# Side-chain swaps in a nanobody against an FeS cluster biogenesis protein

Our target was an FeS cluster biogenesis domain-containing protein from unclassified Rickettsiales.

Target sequence: MTAIVQLTETAKEHMATMLKEHDKPAIRLGLKGGGCAGFKYEWSLEDEIRSDDEQIKVDGGLFVVDPASVMYLLGTTIDYKKEVFGSYFDIKSPNATSSCGCGESVGF

Starting nanobody, numbered sequentially along the chain: QVQLVESGGGSVQAGGSLRLSCAASGQISNIVAIGWFRQAPGKEREGVAALNKESGNTYYADSVKGRFTVSLDNAKNTVYLQMNSLKPEDTALYYCAALVVIEYSGYGNTYKWYWGQGTQVTVSA

Backbone model:
């Protein structure tokens, strides 16, 4: 089963690289209260996979989202961008109403 | 276009129950997820419960898990939120929201959220 969260090929490739480089079974995206826009995207590499996580397969492991965070990420597209000033995951959510200038905070 | 109409809000004492309803109309065949968000005074809108129409999977905020149940009546195109063991901190304006596919593409679908106007739930101590 899958959440309605879309990963681009570049995002999947980078997640696979991170999992391999750190020898972890899963990479998590979560939402945590705080930040200037009300919520903060939080990335982590996980040693364990929870059975109630939403799970999307990538090479070498899983991209996971906890059930509470899934509601905010439904319909979201996650891309990985390589720019002159740096590389980053680009999270494009149709549910977001605001973002902070730091790029790490989001309002819903 | 999708229209969502909430009902069932009201005032109850702590420990009580309410059942919210959200009737969907319009181009409802493209709804892929539907659920409930809430906003208390001075707080950001937060997700409460949602249902993926394709998989049947349900999702809950930690603060309501075990107390609230989201369900769908396909025949009536109506989603429900059964709220049990209500607490004062559940007081909020509750919105129904539906995620709709507005464009299909081989590179990824385009989604849009449609929102109802909200129904007030007030829980007194």
């Amino acid at each position: 089963m899958t959440a309605i969260v879309q990963l681009t090929e570049t995002a999947k490739e980078h997640m696979a690289t991170m999992l391999k480089e750190h020898d972890k079974p899963a990479i998590r995206l979560g939402l945590k209260g705080g930040g200037c826009a009300g919520f903060k995207y939080e990335w982590s590499l996980e040693d364990e996979i929870r059975s109630d996580d939403e799970q999307i397969k990538v090479d070498g492991g899983l991209f996971v989202v906890d059930p509470a965070s899934v509601m905010y990420l439904l319909g979201t597209t996650i891309d990985y961008k390589k720019e002159v000033f740096g590389s980053y995951f680009d999270i494009k959510s149709p549910n977001a109403t605001s973002s902070c200038g730091c790029g790490e905070s989001v309002g819903f | 276009q999708v229209q969502l109409v909430e009902s069932g809000g009201g005032s109850v004492q702590a420990g009580g129950s309410l059942r919210l309803s959200c009737a969907a109309s319009g181009q409802i065949s493209n709804i892929v997820a539907i659920g409930w968000f809430r906003q208390a005074p001075g707080k950001e809108r937060e997700g409460v419960a949602a249902l993926n129409k394709e998989s049947g999977n349900t999702y809950y905020a930690d603060s309501v898990k075990g107390r609230f149940t989201v369900s769908l009546d396909n025949a009536k195109n109506t989603v429900y939120l059964q709220m049990n063991s209500l607490k004062p901190e559940d007081t909020a304006l509750y919105y129904c929201a539906a995620l709709v596919v507005i464009e299909y593409s081989g590179y990824g679908n385009t989604y849009k959220w449609y929102w109802g106007q909200g129904t007030q739930v007030t829980v007194s101590a």

Every complex here was modelled, so the structures and binding outcomes are predictions rather than measurements.

## N to L at position 57

We began in CDR2 of the starting design, our first template, where N57 only grazed the target's E54. With leucine there, the predicted effect was neutral, and the template stayed. L57 grazed E54 too, while the binder's Y59 lost its packing against that glutamate. Such a marginal contact probably left little to gain or lose.

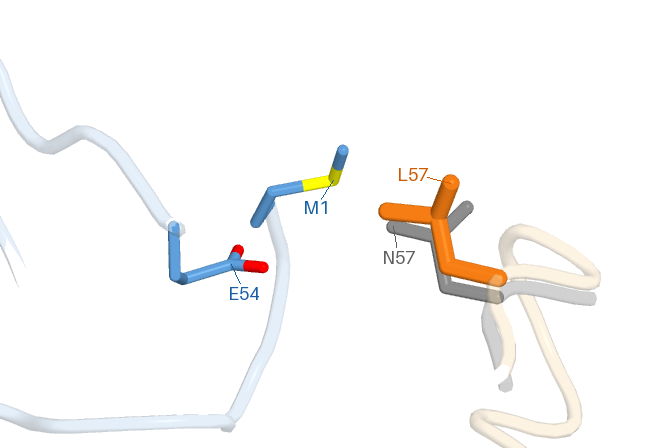
N to L at position 57, with the old side chain gray, the new one orange, and the target's M1 and E54 blue. In every panel, a dashed line is a polar contact in that particular model; the text follows the consensus of the predictions, so the two can differ.

## W to K at position 113

Over in CDR3, W113 rested on the target's loop residues L74, P94 and N95. Swapping it for lysine had a strongly negative predicted effect. The variant could not be placed reliably on the target. Presumably a charged, flexible chain was a poor cover for leucine and proline.

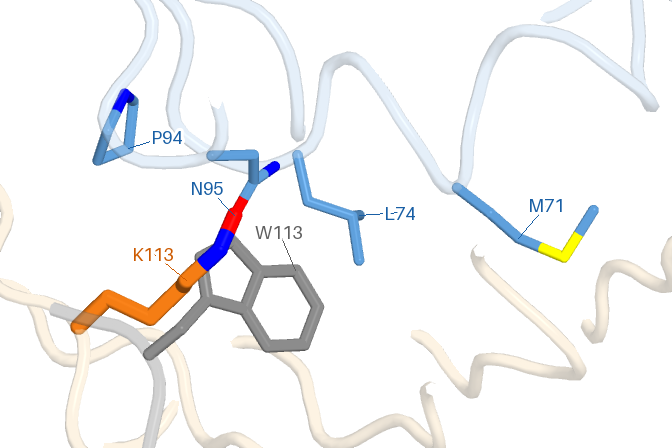
W to K at position 113, beside the target's M71, L74, P94 and N95.

## Y to N at position 111

Nearby in CDR3, Y111 lay against the target's I4, Q6 and G75, and this variant put asparagine in its place. The predicted effect was sharply negative, with no trustworthy binding arrangement. Asparagine kept some polarity, but it probably lacked the reach and broad face to span those residues.

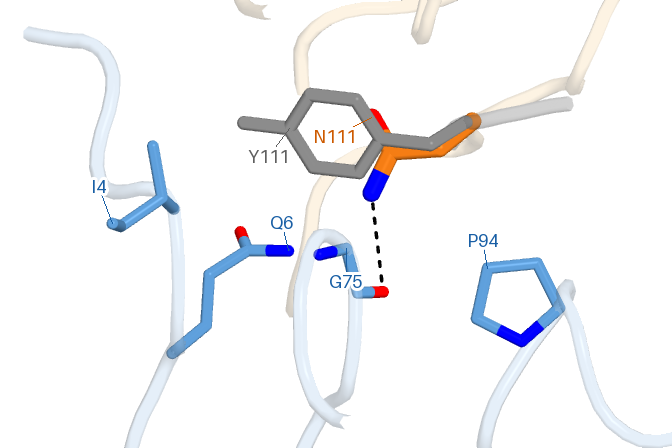
Y to N at position 111, with the target's I4, Q6, G75 and P94.

## Y to F at position 59

Now consider CDR2's Y59, which packed against the target's E54 and V70. Phenylalanine removed only its hydroxyl. The predicted effect was large and negative, and the modelled complex became uncertain. That suggested a role for the hydroxyl, perhaps as a polar partner for the glutamate, although the starting contacts showed only packing.

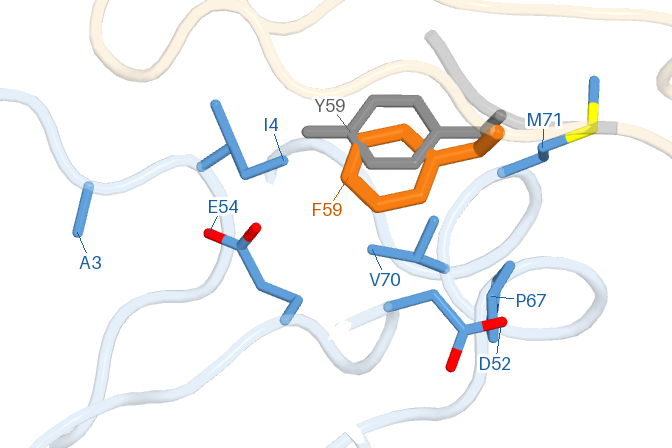
Y to F at position 59, among target residues including E54, P67 and V70.

## A to S at position 33

In CDR1, A33 made only glancing contact with the target's I4 and L74. Serine added a hydroxyl, and the predicted effect was heavily negative. No dependable complex emerged. A polar group may have been unwelcome beside these greasy residues, though such faint contacts hardly explained the size of the drop.

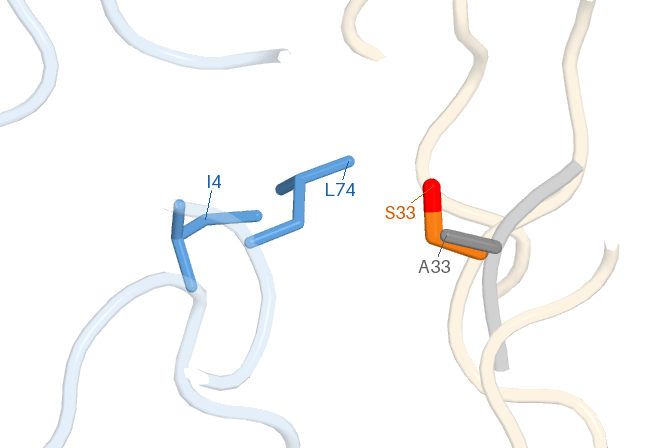
A to S at position 33, near the target's I4 and L74.

## Y to Q at position 59

Back at Y59, still lying on the target's E54 and V70, the swap was to glutamine. Its predicted effect was strongly negative, and the nanobody's placement was unresolved. A ring without the hydroxyl had fallen short, and now so had a polar group without the ring. The site seemed to need both.

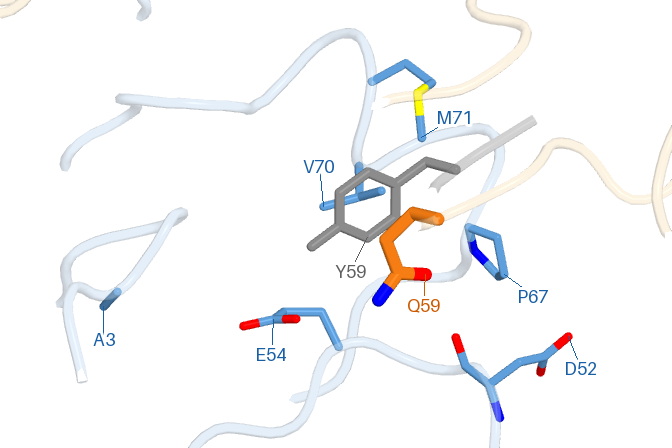
Y to Q at position 59, with target neighbours including E54, V70 and M71.

## A to T at position 33

This variant gave threonine to position 33, where alanine brushed the target's I4 and L74. We saw a large negative predicted effect and no reliable docking. Threonine, like serine, added both volume and a hydroxyl, so either crowding or polarity could have been responsible.

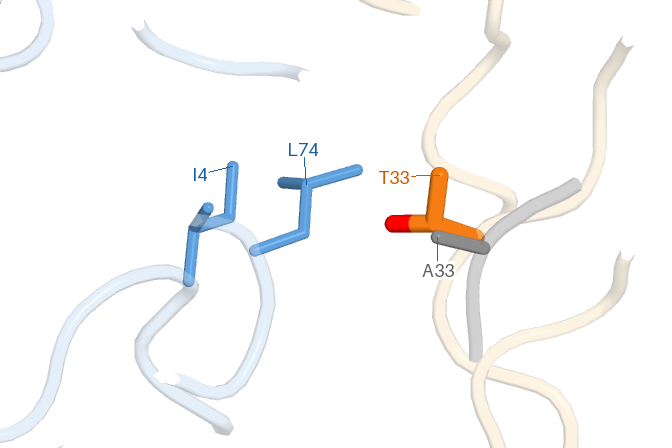
A to T at position 33, alongside the target's I4 and L74.

## W to F at position 113

What about phenylalanine for W113, on the target's L74, P94 and N95? The predicted effect was positive, and this variant became the template.

F113 kept the same partners. Elsewhere, the binder's V32 gained packing on the target's T2, and A33 on L74, while the binder's N52 and Y59 lost packing on the target's I4 and E54, respectively. The smaller ring may have covered the patch while letting the nanobody settle differently.

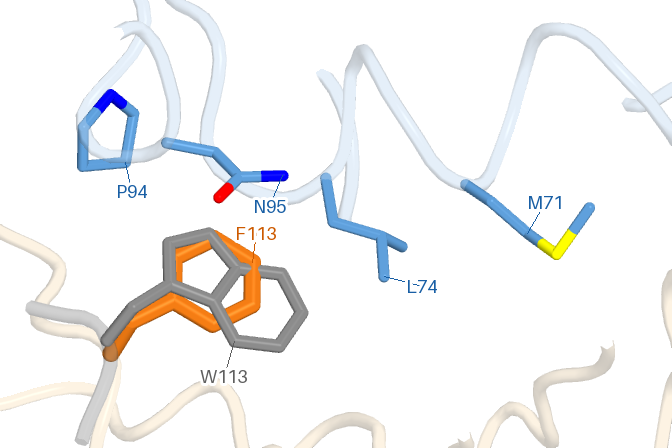
W to F at position 113, shown with the target's M71, L74, P94 and N95.

## Y to L at position 111

In the new template, Y111 packed on the target's Q6 and G75 and hydrogen-bonded to the backbone of A3. For leucine, the predicted effect was strongly negative.

L111 retained only G75, and the binder's A33 lost its packing on L74. New contacts from the binder's Y59 to the target's E54, and from V101 and N109 to the target's T2, did not compensate. Taken with asparagine, this suggested that the site needed tyrosine's long ring and polar tip.

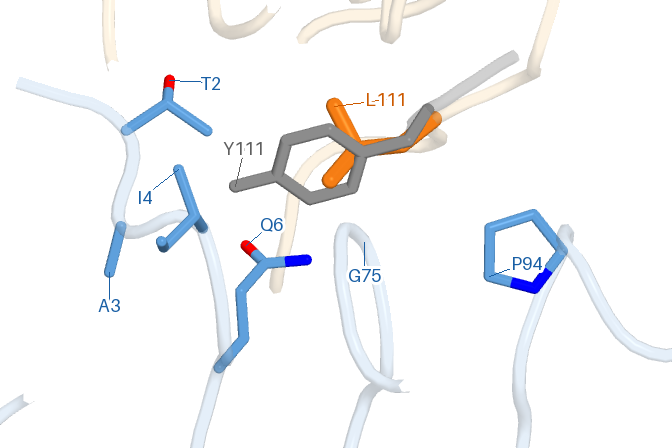
Y to L at position 111, with target residues including A3, Q6 and G75.

## V to T at position 32

CDR1's V32, now resting on the target's T2, was swapped for threonine, which has nearly the same shape. The predicted effect was steeply negative, and the model offered no convincing complex. With a hydroxyl replacing a methyl, the likely cost was lost nonpolar packing, either against the target or within the nanobody.

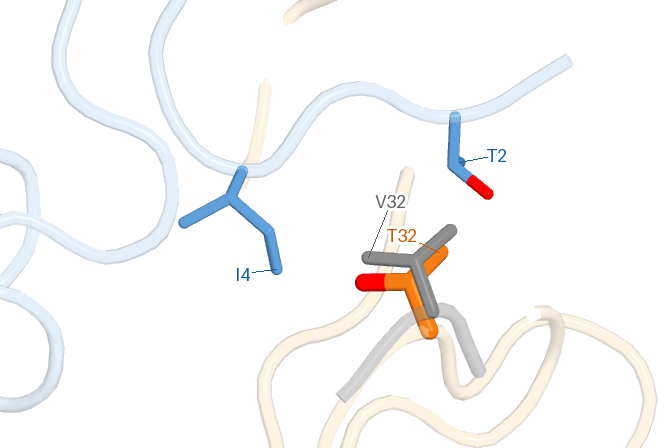
V to T at position 32, beside the target's T2 and I4.

## F to L at position 113

Leucine was next to stand in for F113, against the target's L74, P94 and N95. A large negative predicted effect followed, with no well-defined placement. Being hydrophobic was apparently not enough. Leucine's short, branched chain may have been unable to stretch across the patch.

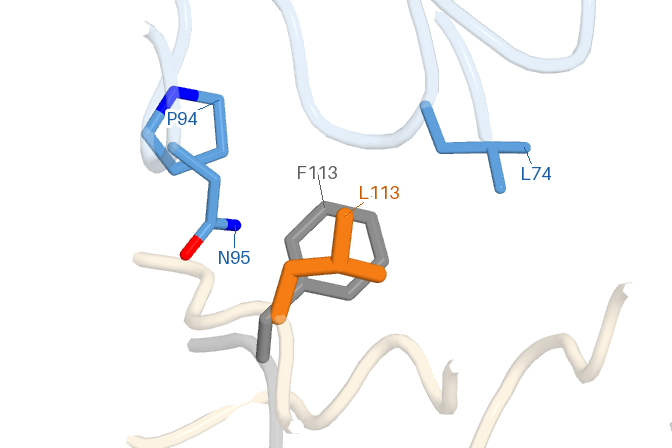
F to L at position 113, next to the target's L74, P94 and N95.

## A to F at position 50

In CDR2, little A50 touched M71, on a helix of the target. Enlarging it to phenylalanine had a positive predicted effect, and we carried this swap forward in the template.

F50 reached both M71 and L74, and the binder's framework residue F37 now packed on the target's Y72. The ring probably filled hydrophobic space that alanine had left open.

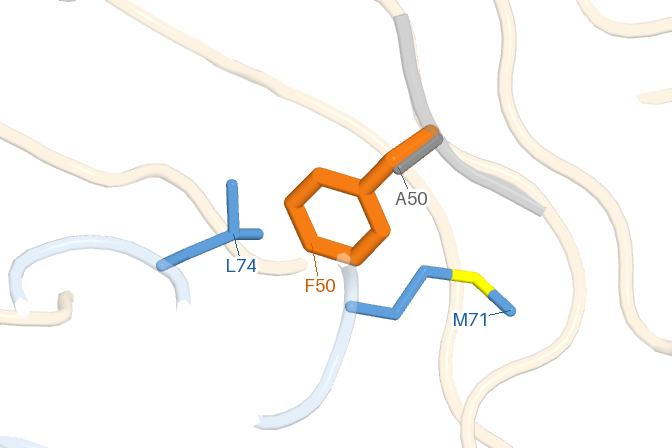
A to F at position 50, with the target's M71 and L74.

## F to Y at position 50

With F50 lying on the target's M71 and L74, this swap added a hydroxyl to the ring. Here the predicted effect was strongly negative, and the binding arrangement became unclear. The space that suited phenylalanine may have offered neither room nor a hydrogen-bond partner for the extra oxygen.

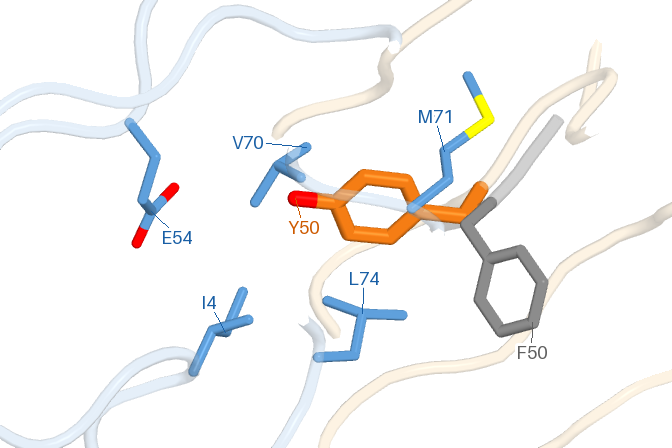
F to Y at position 50, among the target's I4, E54, V70, M71 and L74.

## G to L at position 108

G108, in CDR3, had just a fleeting contact with the target's Q6. When it became leucine, the predicted effect was positive, so this variant took over as the template.

L108 packed on Q6 and on T77, in a target strand. Its neighbour Y107 gained packing on the target's T8 and E9, plus a hydrogen bond to the E9 backbone. Leucine plausibly both added contact surface and steadied a loop that glycine had left flexible.

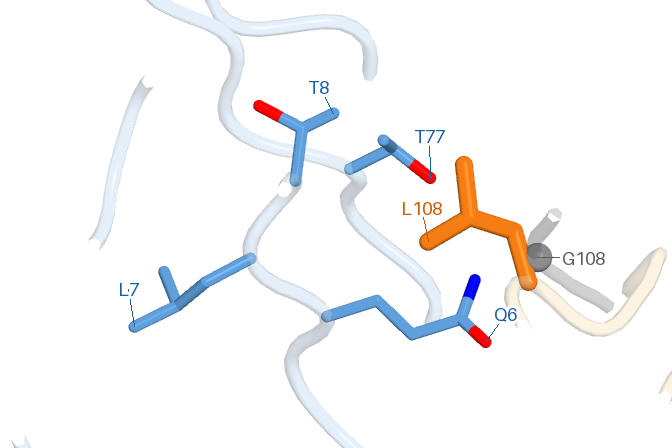
G to L at position 108, by the target's Q6, L7, T8 and T77.

## N to H at position 52

CDR2's N52 by now only skimmed the target's I4. Histidine gave a negative predicted effect, and the template stood.

Yet H52 packed on the target's M1 and I4 and hydrogen-bonded to the backbone of T2. The catch was that the binder's own E54 lost its hydrogen bond to T2. The bulkier ring may have displaced a more useful interaction than those it supplied.

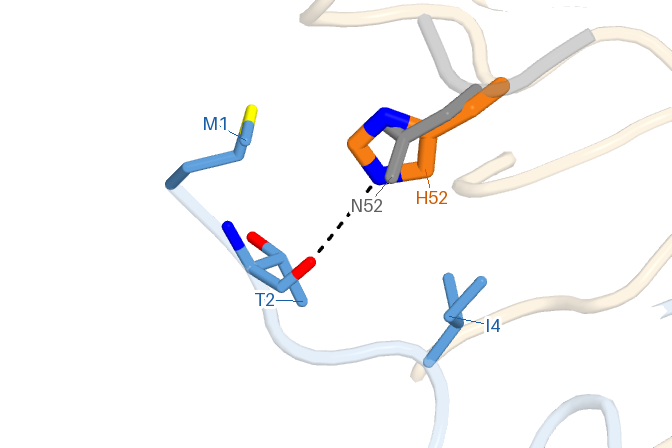
N to H at position 52, with the target's M1, T2 and I4.

## K to E at position 112

This swap reversed the charge of K112, a CDR3 residue with no lasting contact with the target. The predicted effect was essentially nil, and we kept lysine. E112 did not engage the target either, although the adjacent F113 lost its packing on P94. Charge seemed to matter little this far from the target's surface.

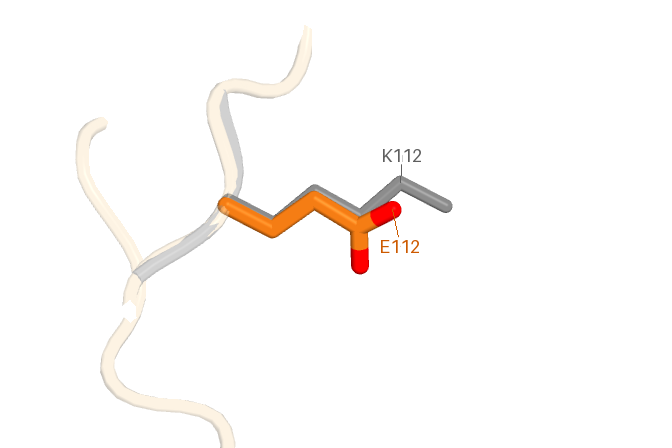
K to E at position 112, with no target residue close enough to be drawn.

## V to Y at position 32

Returning to V32 and its contact with the target's T2, we came to tyrosine. The predicted effect was large and negative, and no credible complex was found. The ring was probably too bulky here. Since threonine had also fared poorly, the position appeared to favor a side chain both compact and nonpolar.

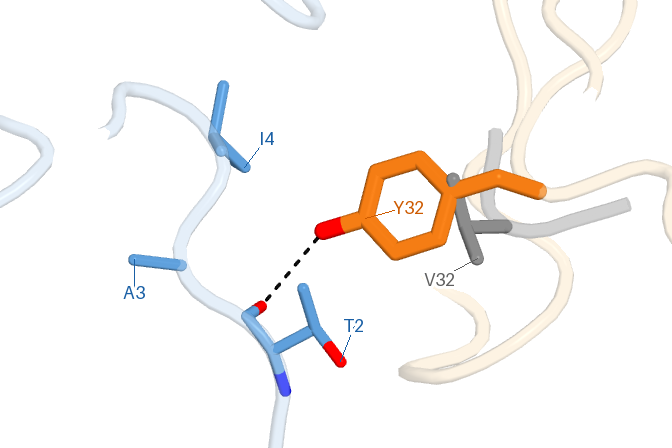
V to Y at position 32, near the target's T2, A3 and I4.

## N to R at position 57

N57, still at the fringe of the target's E54, was swapped for arginine. On balance the predicted effect was neutral, leaving the template unchanged.

R57 formed a salt bridge with that glutamate and hydrogen bonds to the target's backbone at D52 and D53. But the binder's K65 lost its salt bridge to D52, and Y59 traded packing on the target's I4 for M71. Gains and losses may simply have cancelled.

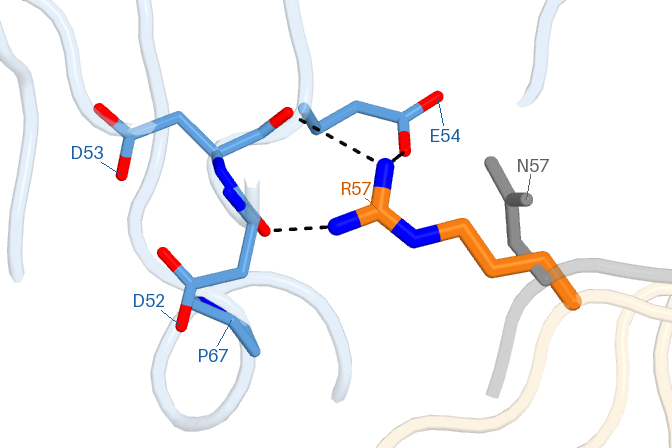
N to R at position 57, with the target's D52, D53, E54 and P67.

## F to M at position 113

Methionine then replaced F113 over the target's L74, P94 and N95. This made no appreciable difference to predicted binding, and phenylalanine stayed.

M113 held L74 and N95 but let go of P94, while the binder's L99 gained packing on the target's I4. So a ring was not essential, at least in this template. Methionine's longer, unbranched, uncharged chain may have fitted where leucine and lysine had not.

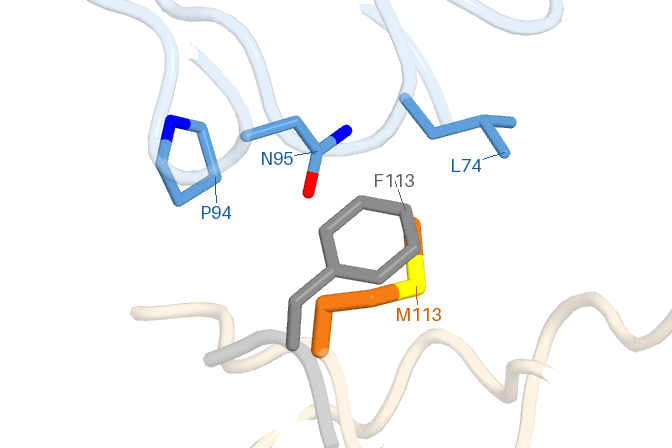
F to M at position 113, against the target's L74, P94 and N95.

## The design with F50, L108 and F113

The best design overall combined W to F at position 113, A to F at position 50 and G to L at position 108. Its interface was modelled with confidence, and the predicted effect relative to the start was strongly positive.

Final sequence: QVQLVESGGGSVQAGGSLRLSCAASGQISNIVAIGWFRQAPGKEREGVAFLNKESGNTYYADSVKGRFTVSLDNAKNTVYLQMNSLKPEDTALYYCAALVVIEYSGYLNTYKFYWGQGTQVTVSA

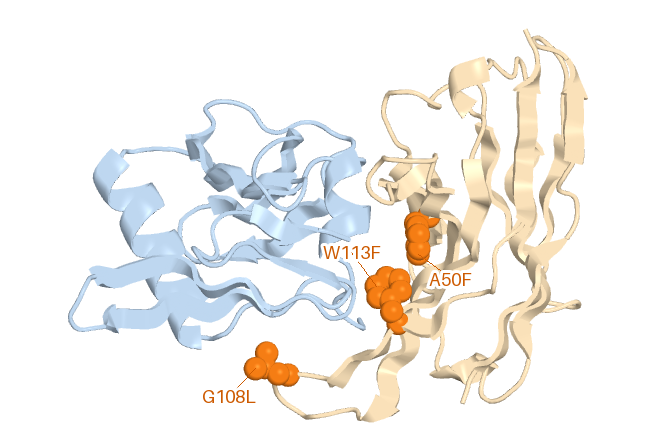
The whole final complex, with the target pale blue, the binder pale orange and the side chains that differ from the start as orange spheres.

## What this target wants from a binder

So what did the predictions favor? First came nonpolar cover for the target's M71, L74 and P94. That meant phenylalanine at binder position 50, and phenylalanine or methionine at 113. Around them, the binder's L99 packed on L74 and G75, while framework residues F37 and G47 met Y72, though none of these was varied.

Second, the predictions favored tyrosine at binder positions 59 and 111, where packing came together with hydrogen bonding. In the final model, Y59 lay on the target's I4, P67 and V70 and bonded to its E54. Y111 lay on T2, Q6 and G75 and bonded to the A3 backbone.

Third, they favored close contact along the target's N-terminal stretch. Leucine at 108 covered Q6 and T77, flanked by Y107 on T8 and E9 and by N109, whose backbone bonded to Q6. Compact, nonpolar V32 and A33 were best left alone, as was N52, beside the binder's E54 and its bonds to T2.

The models argued against hydroxyl-bearing residues at 32, 33 and 50, lysine or leucine at 113, histidine at 52, and every replacement tried for Y59 and Y111. Positions 57 and 112 tolerated change without benefit. Throughout, new contacts had to be weighed against what the rest of the modelled interface gave up.